Client: There is a leucine on one of my target's strands with nanobody residues gathered around it. The target is an ACT domain-containing protein from Streptacidiphilus.

Target sequence: MSTVLEAPVPRPVRVATGSTLIATVVPGRGLLGRLAAVLSAHPVQALALRTPSAGPAVVEVTVADAHRARVRAKLLRMVDVLDVVDGGEPV

Starting nanobody: EVQLVESGGGLVQPGGSLRLSCAASGFTFEERASSWVRQAPGKGLEWVAVIGVDSSKKDYVDSVKGRFTISRDNAKKSLYLQMNSLRAEDTAVYYCARLDTGRRFGDDHGGLVRGQGTLVTVSS

Backbone model:
Amino acid sequence: MSTVLEAPVPRPVRVATGSTLIATVVPGRGLLGRLAAVLSAHPVQALALRTPSAGPAVVEVTVADAHRARVRAKLLRMVDVLDVVDGGEPV
Amino acid sequence: EVQLVESGGGLVQPGGSLRLSCAASGFTFEERASSWVRQAPGKGLEWVAVIGVDSSKKDYVDSVKGRFTISRDNAKKSLYLQMNSLRAEDTAVYYCARLDTGRRFGDDHGGLVRGQGTLVTVSS
């Protein structure tokens, strides 16, 4: 009788390390729809939209590292997007 | 350290003009969108204008459209606001601002990095 034959189920590995992009955007009608369309082909790990009372809106997108450059470029092409910076970059 | 230093405010009569300047240092100014925000006496902070890294993308609060022009000079790390046809309701402290995403804070709180402000008083 084998009492030691156990392959431990590996703990689920977290999804691949992501890169966060932070975009300053002009708030307006259709922003969320256009953002969804731009991001739909990419493995988005997190998405947040914030709309401060005294400033332009901010979108934070976390995507797999391999997609970072393409997603950055796609965001910058949006009419709504004023800049895109990498999260954690030097101030 | 990050610094934004506003200048060019003053006392002006209605219908007059002023040009505000902002000198930026301690960060890569040319890679960031920049804004002017203002605070009238007794009021909350109001966004006025924003300019993208590509100067062709600009937006304004409706009350200043056609009267104010935002611009930037990336080589001089400077932001400008040309204010024409000034009105009494434009009286405020004006701040140069950008999104607070700096590594120093660890997390983005959704706030703004801004300078000390420059006072614009529009009065008869």
């Amino acid at each position: 009788m084998s009492t030691v034959l156990e392959a431990p189920v590996p703990r689920p590995v977290r999804v691949a390390t992501g890169s966060t992009l932070i975009a300053t955007v002009v708030p307006g009608r259709g922003l969320l729809g256009r953002l969804a369309a731009v991001l739909s082909a990419h493995p988005v790990q997190a998405l947040a939209l914030r709309t401060p009372s005294a400033g332009p809106a901010v979108v934070e997108v976390t995507v797999a590292d391999a997609h970072r450059a393409r997603v950055r470029a796609k965001l910058l092409r949006m009419v709504d997007v004023l800049d895109v910076v990498d999260g954690g970059e030097p101030v | 350290e990050v610094q934004l230093v506003e200048s060019g405010g003053g006392l002006v009569q209605p219908g007059g003009s002023l040009r505000l300047s902002c000198a930026a240092s301690g960060f890569t100014f040319e890679e960031r969108a920049s804004s002017w925000v203002r605070q009238a006496p007794g009021k909350g902070l109001e966004w006025v204008a924003v300019i993208g890294v590509d100067s062709s993308k600009k937006d304004y609060v409706d009350s200043v459209k056609g009267r104010f022009t935002i611009s930037r000079d990336n080589a001089k790390k400077s932001l400008y606001l040309q204010m024409n046809s000034l009105r009494a309701e434009d009286t405020a402290v004006y701040y140069c601002a950008r999104l607070d995403t700096g590594r120093r804070f660890g997390d983005d709180h959704g706030g703004l990095v801004r300078g000390q402000g420059t006072l614009v008083t529009v009065s008869s």

How do they meet?

Consultant: Every structure and outcome here is computed, and none is measured. Numbering each chain sequentially, without an antibody scheme, that leucine is Leu82. The binder's Ala33, Val50 and Lys57 rest against it, and binder Val53 pairs with it backbone to backbone. Binder Arg32 and Asp108 form salt bridges with target Asp83 and Arg50, respectively. Each design is built on and compared with the template, meaning the best design so far.

Client: Would you keep the design with G52M and R103Q, or drop it?

Consultant: Drop it; predicted binding suffers badly. In the template, CDR2 Gly52 grazes target Leu82, and CDR3 Arg103 has no lasting contact. After the swaps, the binder cannot be placed reliably. Methionine may need room that glycine doesn't, though this pair cannot separate the two effects.

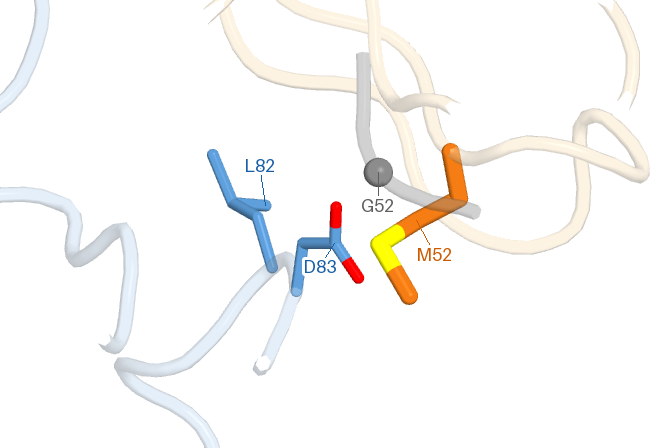
G52M beside target Leu82 and Asp83, with the old residue gray, the new one orange and the target's residues blue. Dashes in these pictures mark polar contacts in a single prediction; the text follows the consensus of the predictions, so the two can differ.

Client: Can you tell me whether T101I improves or worsens binding?

Consultant: Neither; it looks neutral in the predictions, so the template stands. Thr101 in CDR3 leans on target Ile22, and the larger, greasier isoleucine also reaches Val85. That gain may be offset as binder Leu45 and Leu99 let go of target Ala54 and Val58.

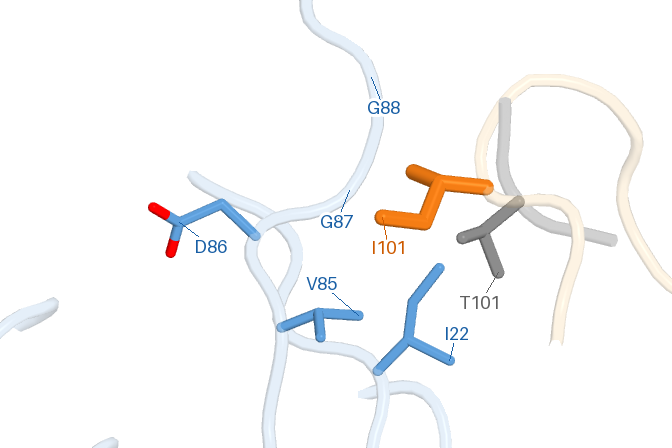
T101I with target Ile22 and Val85 through Gly88.

Client: Is S35R with G52A favourable or unfavourable?

Consultant: Unfavourable, as modelled. CDR1 Ser35 only brushes target Pro56, whereas arginine lies against it and hydrogen-bonds to target Thr24. Binder Ala52 meets target Leu82 more fully than glycine does, but binder Ala33 loses Thr24. Either added side chain could be nudging it away.

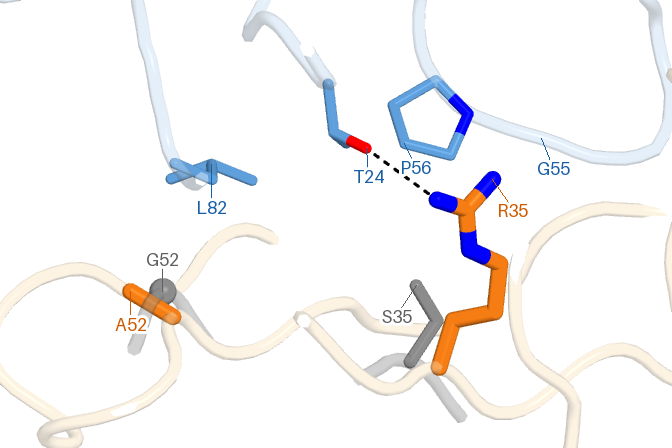
S35R and G52A among target Thr24, Gly55, Pro56 and Leu82.

Client: Does the design with R32Q and R104W lose affinity?

Consultant: Yes, predicted affinity is lost. Neutral glutamine in CDR1 gives up the salt bridge to target Asp83 and the contact with Val85. In CDR3, tryptophan reaches target Val58 where Arg104 has no steady partner, but binder Ala33, Leu99 and Thr101 come off target Leu82, Val58 and Ile22. The missing charge is a plausible cause, but isn't isolated.

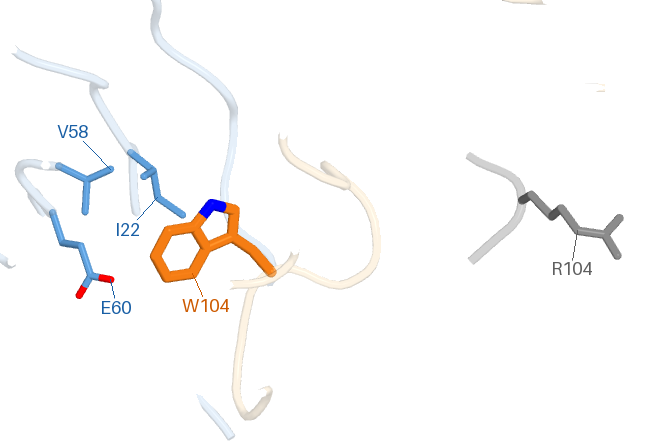
R104W near target Ile22, Val58 and Glu60, with the old binder overlaid on the new pose.

Client: Rate S34E with D108G: helps, hurts, or neutral?

Consultant: Neutral by prediction, so neither is carried forward. CDR1 position 34 stays unengaged. Glycine in CDR3 removes the salt bridge to target Arg50, and binder Thr101 leaves target Ile22. That bridge seems dispensable here, unless the glutamate compensates.

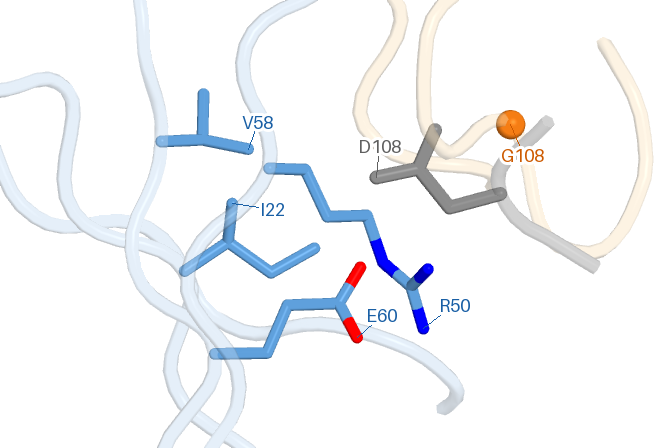
D108G with target Ile22, Arg50, Val58 and Glu60.

Client: Would you keep G52N or drop it?

Consultant: Drop it; computed binding suffers. Asparagine presses on target Leu82, which glycine only skims, and binder Ala33 again loses target Thr24. Since this swap comes alone, it suggests that a side chain at binder position 52 disturbs the neighbouring fit.

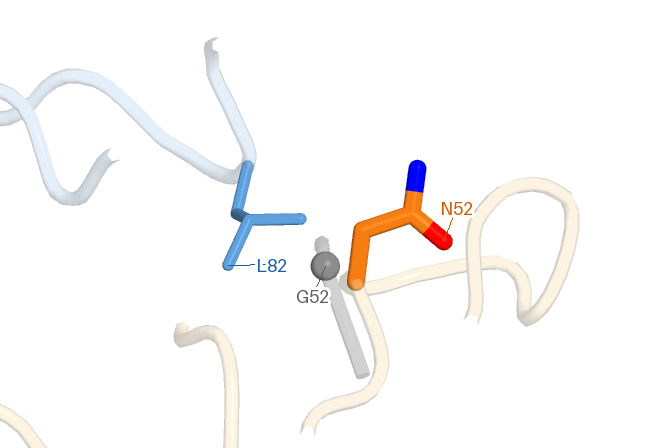
G52N next to target Leu82.

Client: Does A33K with K57F improve or worsen binding?

Consultant: It worsens predicted binding greatly, leaving no trustworthy pose. CDR1 Ala33 nestles among target Thr24, Leu82 and Asp83, where lysine may be too long. CDR2 Lys57 donates hydrogen bonds to the target backbone at Met78 and Val81, which a phenyl ring cannot do. Either swap could be responsible.

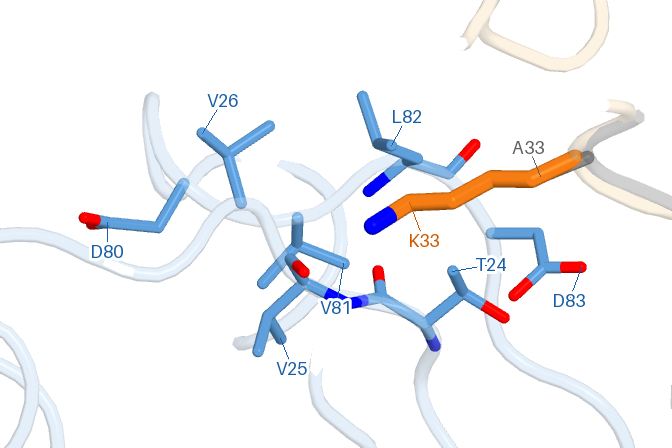
A33K laid onto the template's pose, near target Thr24 through Val26 and Asp80 through Asp83.

Client: State whether G52F is favourable or unfavourable.

Consultant: Strongly unfavourable in the prediction, and no convincing complex emerges. Glycine has no side chain and tolerates unusual backbone angles. A bulky ring probably prevents CDR2 from lying close enough to pair with target Leu82.

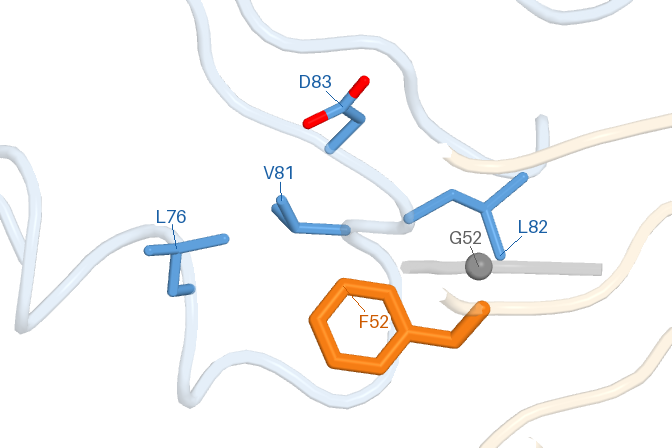
G52F with target Leu76, Val81, Leu82 and Asp83.

Client: Does the G110L design lose affinity?

Consultant: No, it gains predicted affinity and becomes the template. Gly110 in CDR3 just reaches target Pro52, while leucine has no persistent contact, and the binder's framework Leu45 leaves target Ala54. The contacts don't explain the gain; leucine might restrict a floppy loop.

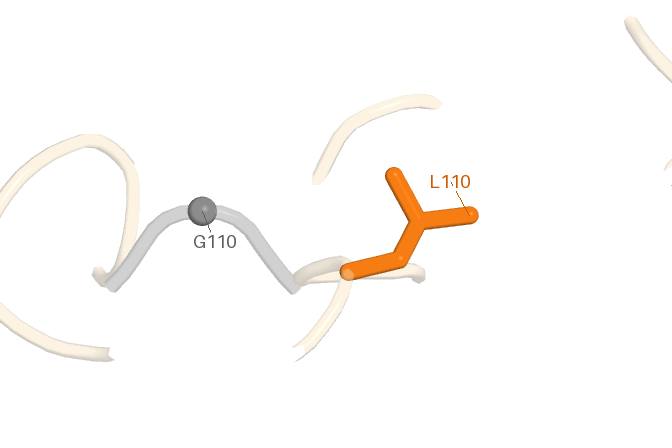
G110L, with the old binder overlaid on the new pose and no target residue close enough to draw.

Client: How do you rate L99P with R104L?

Consultant: It hurts modelled binding. Both sit in CDR3. Proline keeps leucine's contact with target Val58, and the previously unengaged position 104 now faintly meets target Arg50 and Glu60. Framework Trp47 slides from target Pro56 to Ala54. Proline may distort the loop, or leucine may suit those charged neighbours poorly.

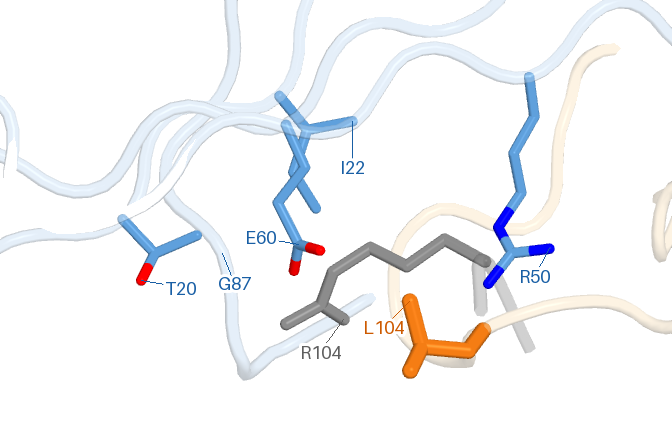
R104L among target Thr20, Ile22, Arg50, Glu60 and Gly87.

Client: Keep or drop G52V with R104Y?

Consultant: Drop it; expected binding falls sharply, and no dependable pose remains. Branched valine replaces the glycine beside target Leu82, while tyrosine replaces an arginine without a steady partner. Crowding would fit the other swaps at binder position 52, though tyrosine may contribute.

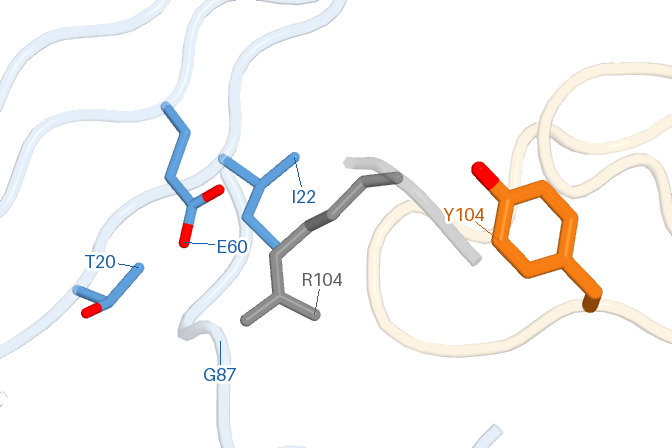
R104Y laid onto the template's pose, near target Thr20, Ile22, Glu60 and Gly87.

Client: Can you tell me whether R32I with K57M improves or worsens binding?

Consultant: It worsens it severely in the prediction, and the binder's placement becomes uncertain. Isoleucine cannot replace Arg32's salt bridge to target Asp83. Methionine might mimic Lys57's packing against target Val79 and Leu82, but lacks the amino group that bonds to the backbone. Hydrophobic bulk seems insufficient at one or both positions.

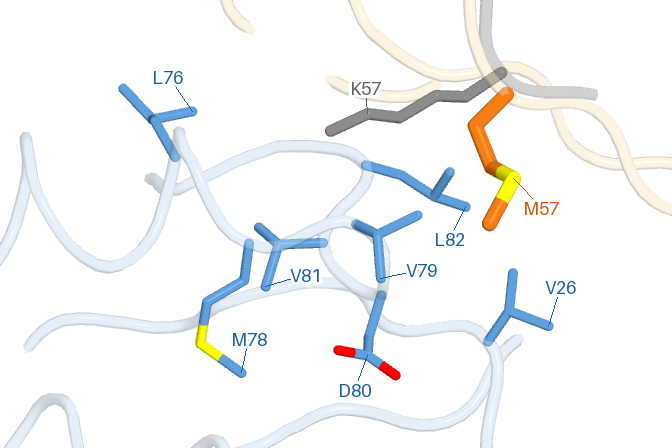
K57M with target Val26, Leu76 and Met78 through Leu82.

Client: Is G106V favourable or unfavourable?

Consultant: Favourable, as computed, so it joins G110L in the template. Neither glycine nor valine at this CDR3 position holds onto the target, but binder Leu110 now settles against target Pro56. The benefit looks indirect, perhaps because valine narrows the shapes the loop can adopt.

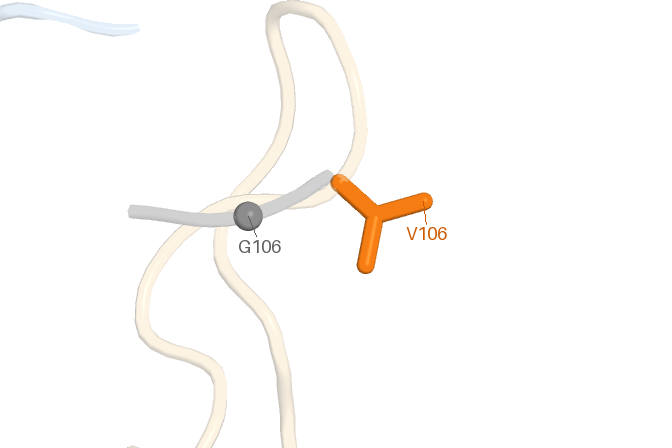
G106V, with the old binder overlaid on the new pose and no target residue within drawing range.

Client: Does S34M with D107G cost affinity?

Consultant: No, predicted affinity rises, and both enter the template. Met34 in CDR1, like serine, makes no stable target contact. Gly107 in CDR3 retains the backbone hydrogen bond to target Arg50, which needs no aspartate side chain, and binder His109 gains a hydrogen bond to target Ser53. Glycine may let the loop settle, or methionine may support the fold; neither earns the credit alone.

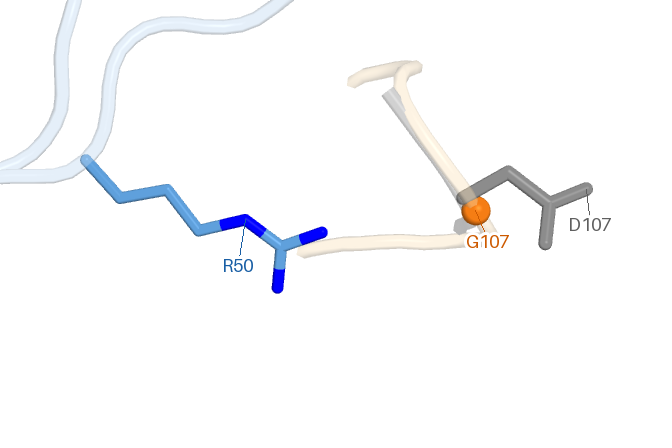
D107G beside target Arg50.

Client: Rate L99T with F105D: helps, hurts, or neutral?

Consultant: Hurts, according to the prediction. In this template's CDR3, Phe105 lies across target Arg50, Pro52 and Val58, and Leu99 also covers Val58. Aspartate only grazes Arg50 despite its opposite charge, and threonine skims target Thr24 and Val58. Binder Leu110 reaches Val58, but the loop loses hydrogen bonds to target Arg50 and Ser53. This patch appears to prefer hydrophobic cover.

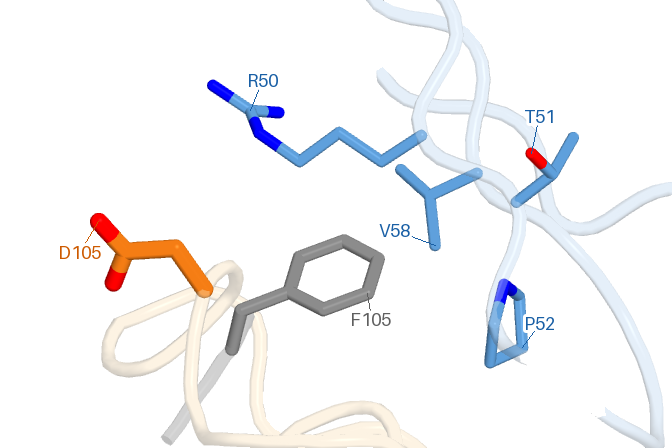
F105D with target Arg50, Thr51, Pro52 and Val58.

Client: Would you keep or drop G52I with F105R?

Consultant: Drop it; modelled binding suffers heavily, with no credible pose. Isoleucine adds bulk where glycine sits beside target Leu82, and arginine puts positive charge where the ring meets target Arg50. Crowding and repulsion are both plausible.

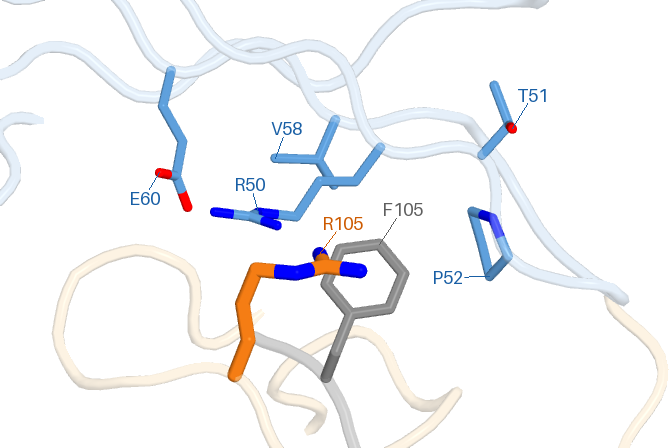
F105R with target Arg50, Thr51, Pro52, Val58 and Glu60.

Client: Does R104F with D108G improve or worsen binding?

Consultant: It worsens predicted binding, and the pose moves. By now binder Arg104 rests on target Ile22 and forms a salt bridge with Glu60, while binder Asp108 bonds through its backbone to target Ser53. Phenylalanine touches Glu60 without pairing its charge, and Gly108 disengages. Binder Leu110 gains target Val58, but binder Phe105 leaves Pro52 and Val58, and Gly107 loses its bond to target Arg50. D108G is tolerated in an earlier pairing, but its contacts differ here, so either swap may matter.

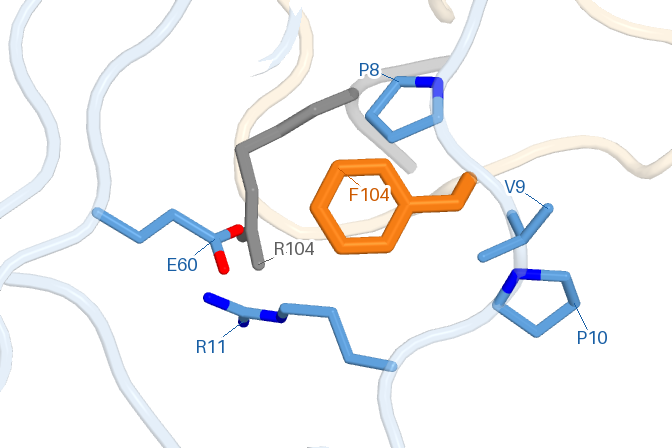
R104F near target Pro8 through Arg11 and Glu60, with the old binder overlaid on the new pose.

Client: Which design is best overall?

Consultant: The one carrying S34M, G106V, D107G and G110L. It is predicted to bind far better than the start, with a confidently modelled interface.

Its sequence: EVQLVESGGGLVQPGGSLRLSCAASGFTFEERAMSWVRQAPGKGLEWVAVIGVDSSKKDYVDSVKGRFTISRDNAKKSLYLQMNSLRAEDTAVYYCARLDTGRRFVGDHLGLVRGQGTLVTVSS

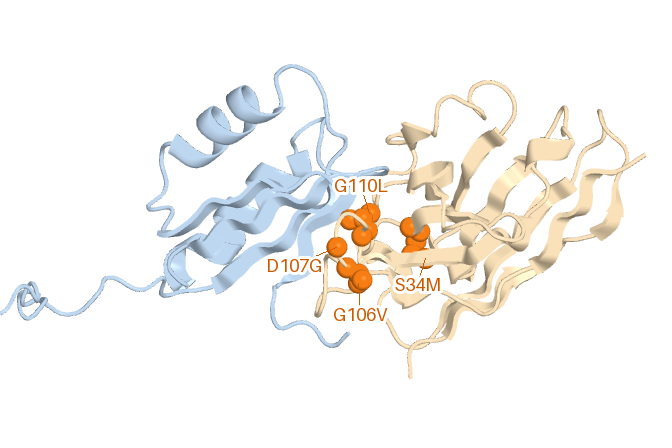
The whole final complex, with the target pale blue, the binder pale orange and side chains that differ from the start as orange spheres.

Client: So what does this target want from a binder?

Consultant: Around target Leu82 and Asp83, the predictions favour a close fit: glycine at binder position 52, a small Ala33, hydrophobic Val50 and backbone pairing through Val53. They favour positive side chains alongside, with binder Arg32 facing Asp83 and Lys57 bonding to the target backbone at Leu76, Met78 and Val81.

Across target Pro52, Pro56 and Val58, they favour aromatic or aliphatic cover from binder Trp47, Leu99, Phe105 and Leu110. Binder Arg104 pairs with target Glu60, and binder residues 107 to 109 hydrogen-bond to target Arg50 and Ser53. Valine at 106 and leucine at 110 are preferred over glycine, possibly for shaping CDR3.

The clearest thing to avoid is a side chain at binder position 52. With less certainty, because those swaps come in pairs, the predictions also argue against enlarging Ala33, removing the charge of Arg32 or Lys57, and putting polar residues in place of Leu99 or Phe105.